# Tuning a nanobody against 4a-hydroxytetrahydrobiopterin dehydratase

The target is 4a-hydroxytetrahydrobiopterin dehydratase from Bacillales: MNTLEQQLQKLDGWERHQEQISKTFGFDAYLTGILFVERLAAFAEAVQHHPQITIDHTNVTIVWTTVDEGKLTDKDIHGAHAADNLYQANGQ

The starting nanobody, numbered sequentially along its chain: QLQLVESGGGLVQAGGSLRLSCTASGSAVFMGWFRQGPGKEREFVAYILIKSEIIYYADSVKGRFTISRDNAKNTLYLQMNSLKSEDTAVYYCAALTIIGEEPFVWGKGTRVTVSS

The predicted pose of the binder on its target:
Amino acid sequence: MNTLEQQLQKLDGWERHQEQISKTFGFDAYLTGILFVERLAAFAEAVQHHPQITIDHTNVTIVWTTVDEGKLTDKDIHGAHAADNLYQANGQ
Amino acid sequence: QLQLVESGGGLVQAGGSLRLSCTASGSAVFMGWFRQGPGKEREFVAYILIKSEIIYYADSVKGRFTISRDNAKNTLYLQMNSLKSEDTAVYYCAALTIIGEEPFVWGKGTRVTVSS
Repeated sequence: MNTLEQQLQKLDGWERHQEQISKTFGFDAYLTGILFVERLAAFAEAVQHHPQITIDHTNVTIVWTTVDEGKLTDKDIHGAHAADNLYQANGQ
Repeated sequence: QLQLVESGGGLVQAGGSLRLSCTASGSAVFMGWFRQGPGKEREFVAYILIKSEIIYYADSVKGRFTISRDNAKNTLYLQMNSLKSEDTAVYYCAALTIIGEEPFVWGKGTRVTVSS
């Protein structure tokens, strides 16, 4: 089983700040970013683990942390991978 | 719209095994299994991110359940071994797609009952 640190190293473009990881995704149109958010929110609701989402024009920033544990967990790693997969499916 | 058809549920003795199948009518970004036990909220069991082939399991099923996918048949499997009474639930196949009006699609579910 991989350690949390090893799992974090497999992520591309995610930055760690204390017990949070974040990544900003760029889109060619505002509504394309909204569709990304809708898909990610559907995932988050299904798995009952929700990120912080910030929409600034065509940039969407996703922040994962596990608030009730006050630290990063494998749920945050799963969320980061889900966001990356959705972004790539959405035309990268 | 993407359609999901599950099969393989049934009654099984504790310690036994079952294999669930879910066939999708089209492409998905994510496919997974969720379950809802009596009087409980729906919870994730296992999923696969299709493009990256990354697989995740809930802690309660790690080492006992195995998710796999047959890309040619567009079919997701859940092999459930060492079943326990707490695994009794309706198991739902689910998928996330970027096509259609419904981004997250649920199957009708297949019932698994584990008797002691």

Structures and outcomes alike are computed, so each verdict rests on a prediction rather than an assay.

## Variant 1

In p.Phe30Tyr+p.Thr97Ser, the original Phe30 lies against target Phe43, and Thr97 makes a backbone hydrogen bond to target Arg39. Predicted binding is worse than that of the starting design, which remains the reference. Both contacts survive, so they do not explain the loss.

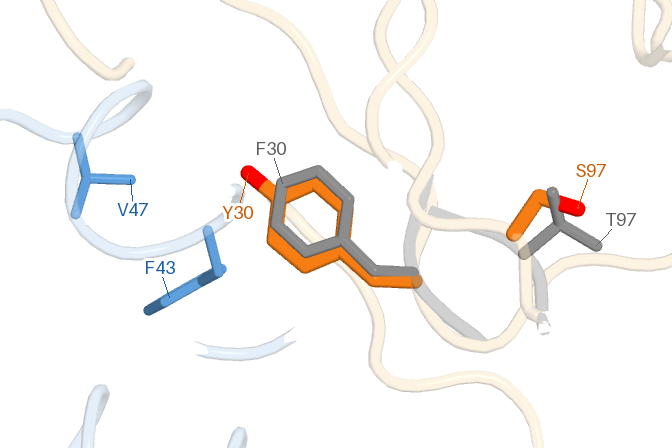
Close-up of p.Phe30Tyr+p.Thr97Ser with target Phe43 and Val47, showing old side chains in gray, new ones in orange and target residues in blue. Here and below, any dashes link polar atoms that lie close in one sampled model; only those that persist from model to model count as bonds in the text.

## Variant 2

Next is p.Ser52Asp+p.Ile99Arg, where Ser52 hydrogen-bonds to target Asn85 and Ile99 grazes target Arg39. The result is a tighter predicted binder and becomes the reference. Asp52 gives up a backbone bond but still hydrogen-bonds to Asn85, and it reaches target His81. Arg99 stays peripheral. A carboxylate beside histidine may be favorable, though neither replacement is tested alone.

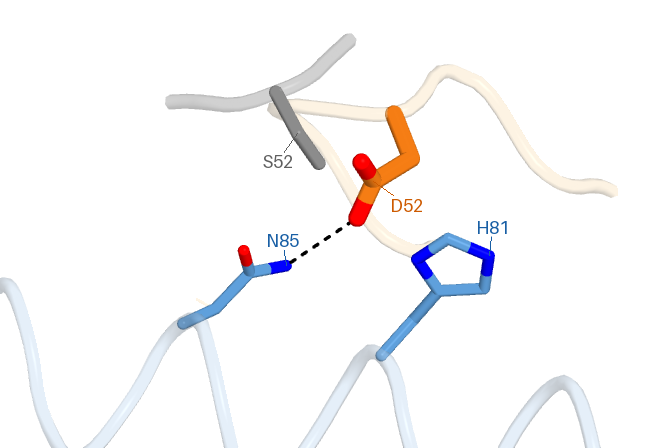
The p.Ser52Asp site with target His81 and Asn85.

## Variant 3

Binder Glu53 has no lasting target contact, while Phe104 covers target Ala42 and Ala46. The short version for p.Glu53Gly+p.Phe104Asp: worse predicted binding. Neither new residue holds a contact. The alanines offer a nonpolar patch of helix that probably suits a ring much better than a short, charged side chain.

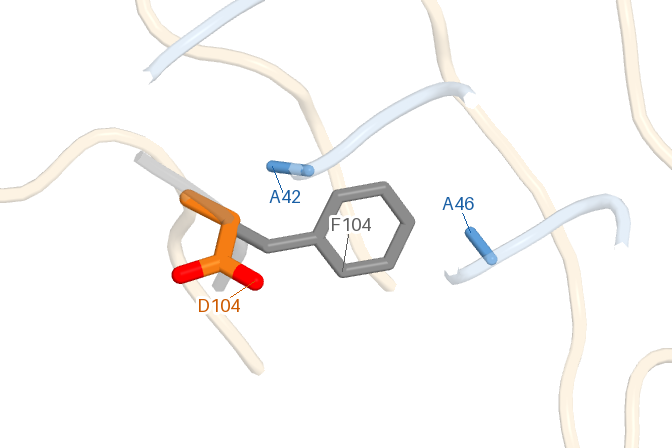
The p.Phe104Asp site with target Ala42 and Ala46.

## Variant 4

Binder Lys51 leans on target Asn85 and hydrogen-bonds to target Gln88. In the prediction, p.Lys51Ser appears to compromise binding. Serine only brushes those residues, presumably because it is too short to keep the hydrogen bond.

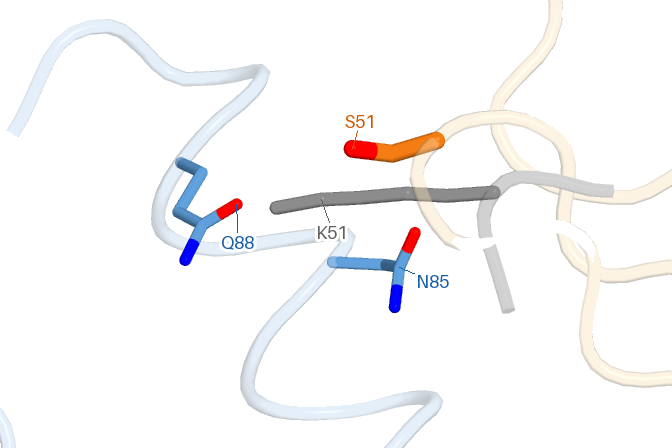
Replacement p.Lys51Ser beside target Asn85 and Gln88.

## Variant 5

Binder Leu49 rests on target His78. Modelled binding after p.Leu49Ile is on par with that of the reference, which keeps its leucine. Isoleucine meets the same histidine, suggesting that moving a branch at constant size matters little here.

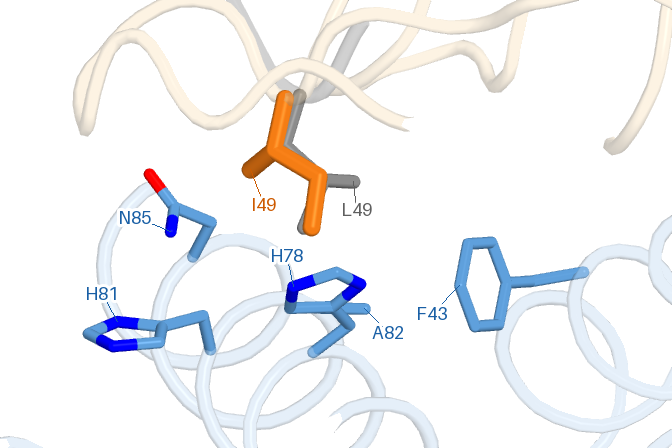
Replacement p.Leu49Ile among target Phe43, His78, His81, Ala82 and Asn85.

## Variant 6

Now consider p.Ile98Leu+p.Pro103Arg. Ile98 touches target Ala89, and Pro103 sits against target Glu38, Arg39 and Ala42. The variant is predicted to bind more loosely. Leu98 keeps Ala89 and engages Arg39, but Arg103 merely skims Glu38. Losing proline's compact fit, or bringing a positive charge near Arg39, may outweigh what leucine adds.

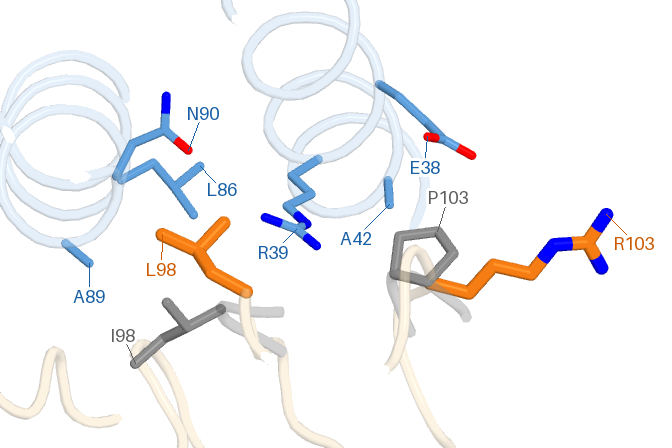
Replacements p.Ile98Leu+p.Pro103Arg with target Glu38, Arg39, Ala42 and Ala89.

## Variant 7

For p.Leu49Trp, which replaces the leucine lying on target His78, the verdict is better predicted binding, and this becomes the reference. Trp49 spans target Phe43, Ala82, Asn85 and Leu86, although binder Tyr47 loses a hydrogen bond to His78. The broad indole probably fills a largely hydrophobic space between helices that neither leucine nor isoleucine can cover.

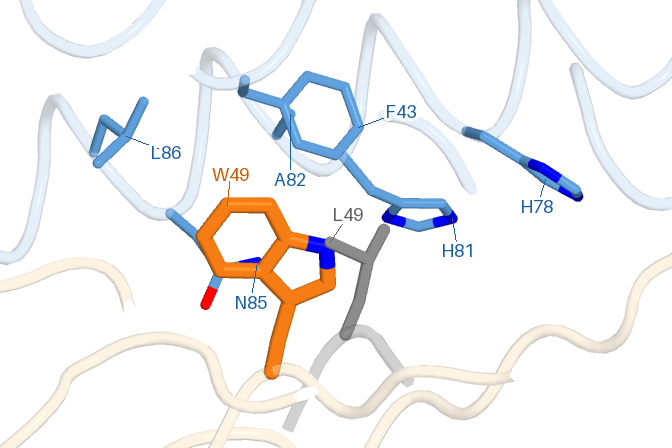
Replacement p.Leu49Trp among target Phe43, His78, Ala82, Asn85 and Leu86.

## Variant 8

Binder Val29 contacts target Ala89, and Gly100 just reaches target Arg39. As modelled, p.Val29Tyr+p.Gly100Tyr appears to weaken binding. Tyr29 keeps Ala89 and Tyr100 finds target Leu35, but binder Leu96, Ile98 and Pro103 lose their packing against target Phe43, Ala89 and Glu38, respectively. The added bulk, or the loss of glycine's flexibility, may unseat that loop.

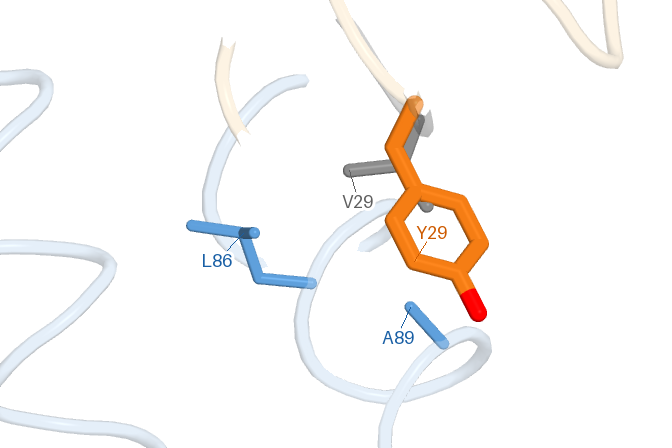
The p.Val29Tyr site with target Leu86 and Ala89.

## Variant 9

Binder Tyr56 lies against target His78 and His81, hydrogen-bonding to the latter, while Phe104 covers target Ala42, Phe43 and Ala46. Computed binding after p.Tyr56Phe+p.Phe104Tyr is worse than that of the reference. Phe56 keeps the packing without the hydrogen bond, and Tyr104 loses Phe43. A hydroxyl leaves a polar site and another enters a nonpolar one, and either could be costly.

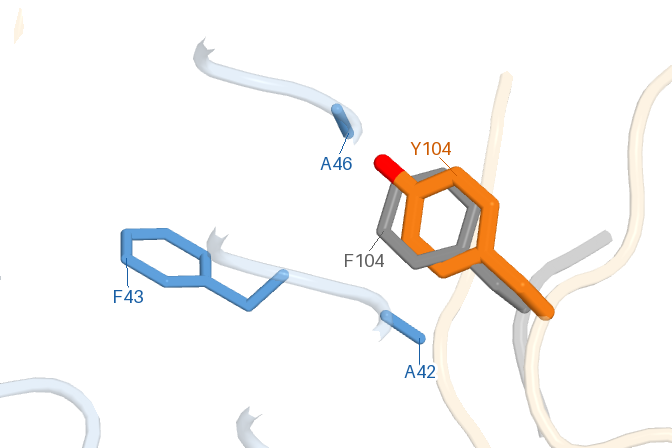
The p.Phe104Tyr site with target Ala42, Phe43 and Ala46.

## Variant 10

The pair under evaluation is p.Lys51Gly+p.Asp52Asn. Lys51 by now only grazes target Asn85 and Gln88, and Asp52 hydrogen-bonds to Asn85. The variant is predicted to bind as tightly as the reference and is not kept. Gly51 makes no stable contact, while Asn52 preserves the bond. Lysine may be dispensable here because, unlike in variant 4, it has no bond to Gln88 to lose.

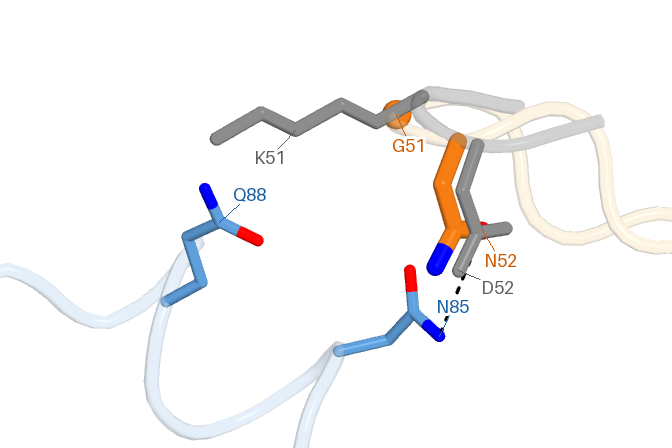
Replacements p.Lys51Gly+p.Asp52Asn beside target Asn85 and Gln88.

## Variant 11

Binder Trp49 bridges target Phe43, Ala82, Asn85 and Leu86. In short, p.Trp49Ser gives worse expected binding. Serine retains only a glancing contact with Asn85. Binder Val29 and Phe30 pick up parts of the vacated surface, but apparently cannot substitute for the indole.

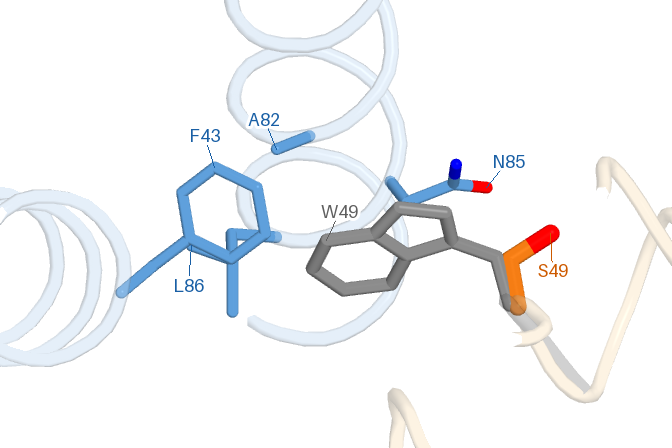
Replacement p.Trp49Ser with target Phe43, Ala82, Asn85 and Leu86.

## Variant 12

Binder Tyr47 rests on target Phe43 and Val47, and Tyr56 engages target His78 and His81. Computationally, p.Tyr47Arg+p.Tyr56Ile appears to compromise binding severely. The nanobody can no longer be placed reliably, so its new contacts cannot be read. Removing both rings while putting a charge beside hydrophobic residues is a plausible cause.

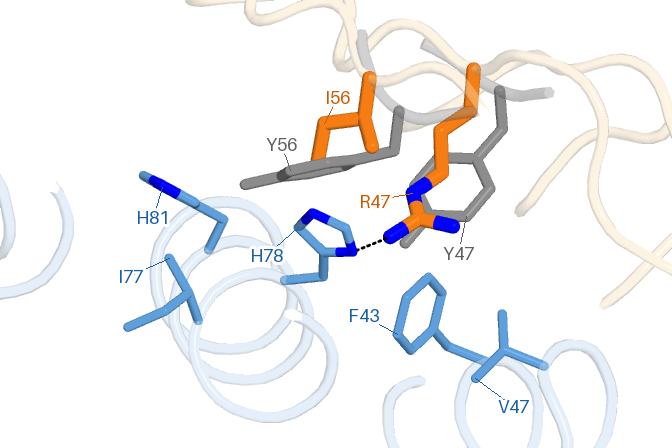
Replacements p.Tyr47Arg+p.Tyr56Ile with target Phe43, Val47, His78 and His81.

## Variant 13

Binder Ile55 has no persistent target contact, while Ile98 touches target Ala89 and makes a backbone hydrogen bond to target Arg39. Predicted binding after p.Ile55Thr+p.Ile98Val is better than that of the reference, and both replacements carry forward. Val98 keeps the same contacts, Thr55 brushes target His78, and neighboring Tyr56 now packs against and hydrogen-bonds to target Asp74. The benefit may therefore be indirect, and cannot be assigned to either replacement.

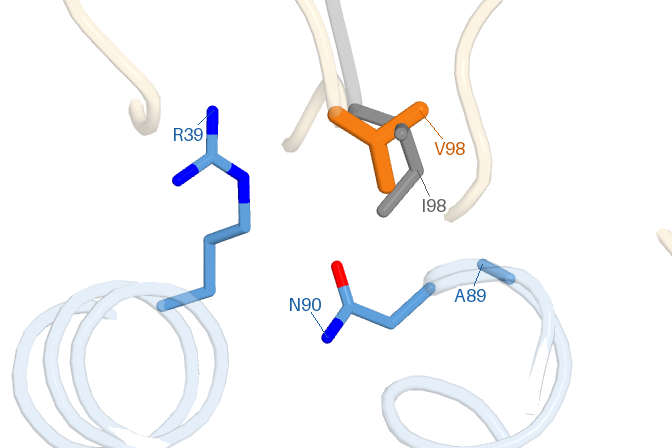
The p.Ile98Val site with target Arg39, Ala89 and Asn90.

## Variant 14

Here the test is p.Tyr47Asp+p.Tyr56Met. Tyr47 covers target Phe43 and Val47, while Tyr56 bonds to target Asp74 and lies against His78. The result is a looser predicted binder. Asp47 trades its hydrophobic partners for a hydrogen bond to His78, and Met56 keeps the packing but loses the Asp74 bond. The new polar contact seems insufficient to repay those losses.

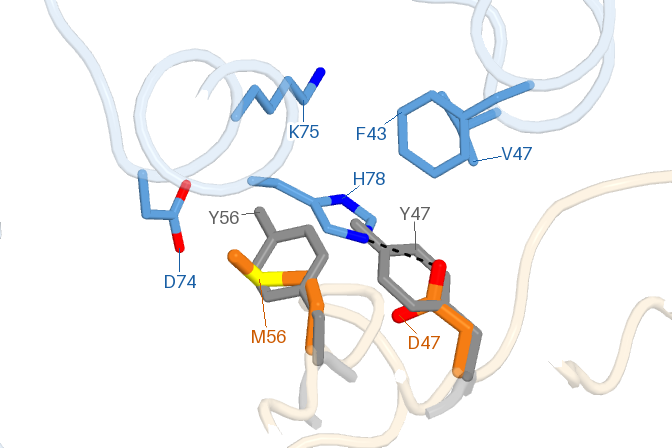
Replacements p.Tyr47Asp+p.Tyr56Met with target Phe43, Val47, Asp74 and His78.

## Variant 15

Binder Gly100 sits at the fringe of target Arg39. The brief reading of p.Gly100Ser: likely no change in computed binding, and the reference stands. Serine makes the same marginal contact, so a small side chain seems tolerated without adding anything.

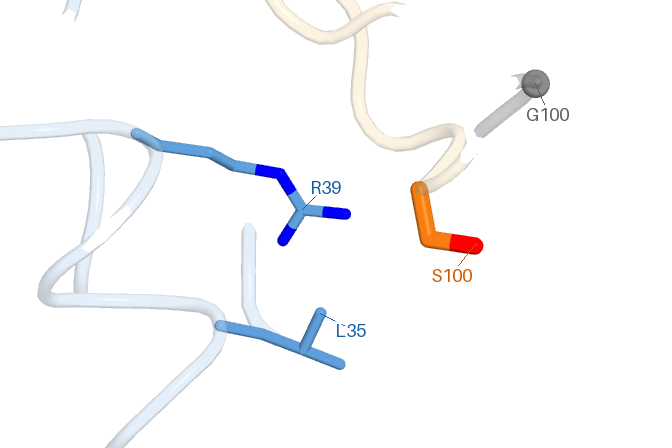
Replacement p.Gly100Ser near target Leu35 and Arg39, with the old binder laid onto the new pose.

## Variant 16

Binder Ile54 contacts target His81, and Leu96 lightly touches target Arg39, Ala42, Phe43 and Leu86. In the prediction, p.Ile54Leu+p.Leu96Phe appears to weaken binding greatly. Leu54 keeps His81 and Phe96 packs more closely on the same neighbors, but binder Tyr56 loses target Asp74. The larger ring may wedge the surfaces apart elsewhere, though Leu54 could also contribute.

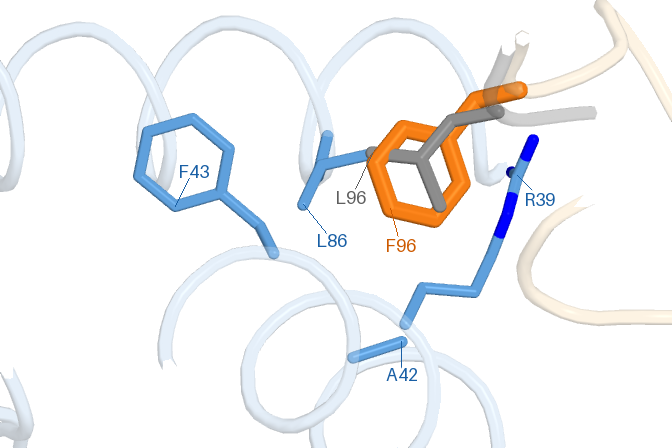
The p.Leu96Phe site with target Arg39, Ala42, Phe43 and Leu86.

## Variant 17

Binder Tyr56 holds target Asp74 and His78, and Phe104 lies over target Ala42 and Ala46. Modelled binding after p.Tyr56Leu+p.Phe104Tyr is far worse than that of the reference, and no trustworthy pose emerges. Variant 9 also carries Tyr104 but keeps a ring at 56 and suffers less. That hints that the ring matters, although the references differ.

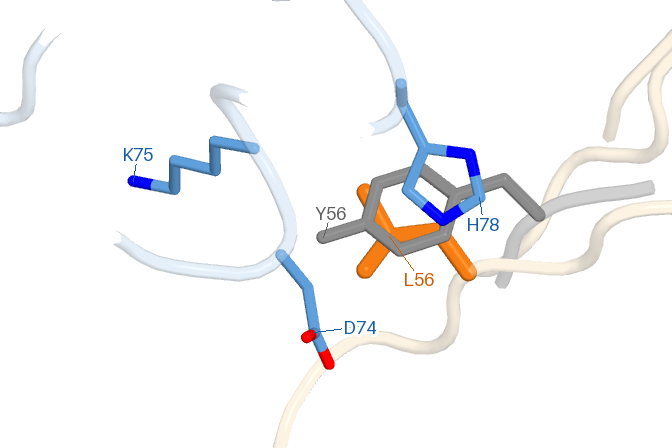
The p.Tyr56Leu site with target Asp74, Lys75 and His78.

## Variant 18

With p.Tyr47Val+p.Phe104Ile, the rings replaced are Tyr47, on target Phe43 and Val47, and Phe104, on target Ala42 and Ala46. The variant is predicted to bind far more loosely. The binder's new valine finds no steady partner, Ile104 reaches only Ala42, and binder Tyr56 loses target Asp74. Hydrophobicity alone seems inadequate without the reach and flat faces of the rings.

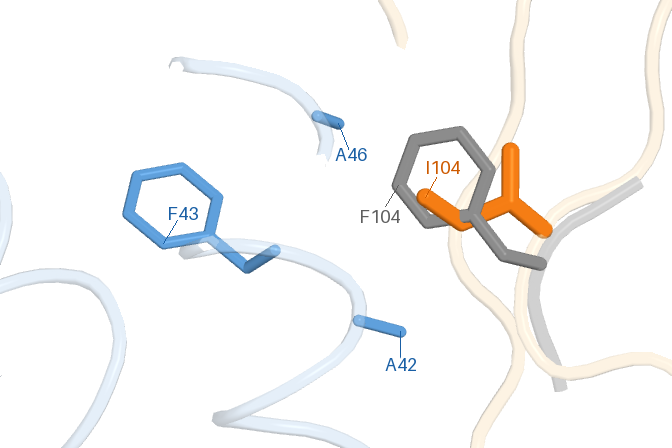
The p.Phe104Ile site with target Ala42, Phe43 and Ala46.

## Variant 19

Binder Thr97 makes a backbone hydrogen bond to target Arg39. The short version for p.Thr97Glu: no predicted change in binding, so threonine stays. Glu97 keeps the bond but gains no salt bridge, while binder Val98 and Pro103 lose packing against target Ala89 and Arg39, respectively. Simply placing an acid near this arginine seems to bring no net benefit.

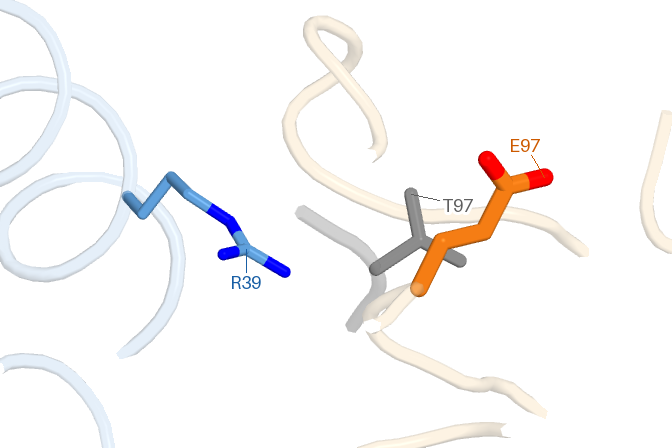
Replacement p.Thr97Glu beside target Arg39.

## The resulting design

The best design is variant 13, which carries p.Leu49Trp+p.Ser52Asp+p.Ile55Thr+p.Ile98Val+p.Ile99Arg. Its predicted binding is far better than that of the starting nanobody, and its interface is modelled with confidence.

Its sequence: QLQLVESGGGLVQAGGSLRLSCTASGSAVFMGWFRQGPGKEREFVAYIWIKDEITYYADSVKGRFTISRDNAKNTLYLQMNSLKSEDTAVYYCAALTVRGEEPFVWGKGTRVTVSS

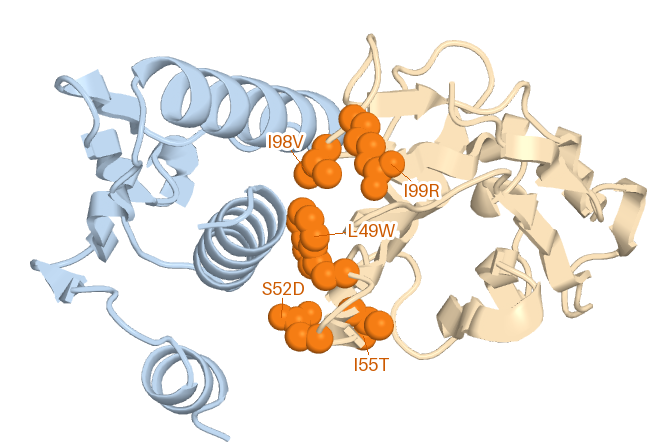
The whole final complex, with the target in pale blue, the binder in pale orange and side chains that differ from the start as orange spheres.

## What this target wants

The predictions favor aromatic side chains laid across the target's hydrophobic helical face. The clearest case, tested in isolation, is binder Trp49 against target Phe43, Ala82, Asn85 and Leu86. Paired replacements also support binder Tyr47 on target Phe43 and Val47, and binder Phe104 on target Ala42 and Ala46.

Around this core, they favor tyrosine at binder position 56, offering a ring to target His78 and a hydrogen bond to Asp74, and aspartate or asparagine at 52 to bond with target Asn85. Binder positions 97 and 98 hold target Arg39 through backbone hydrogen bonds, with the compact Pro103 packed alongside.

They argue against shrinking or charging the core aromatics and, less certainly, against adding hydroxyls to binder Phe30 or Phe104 or bulk at binder positions 29, 96, 100 and 103. Extra local contact is not favored when it costs the fit elsewhere.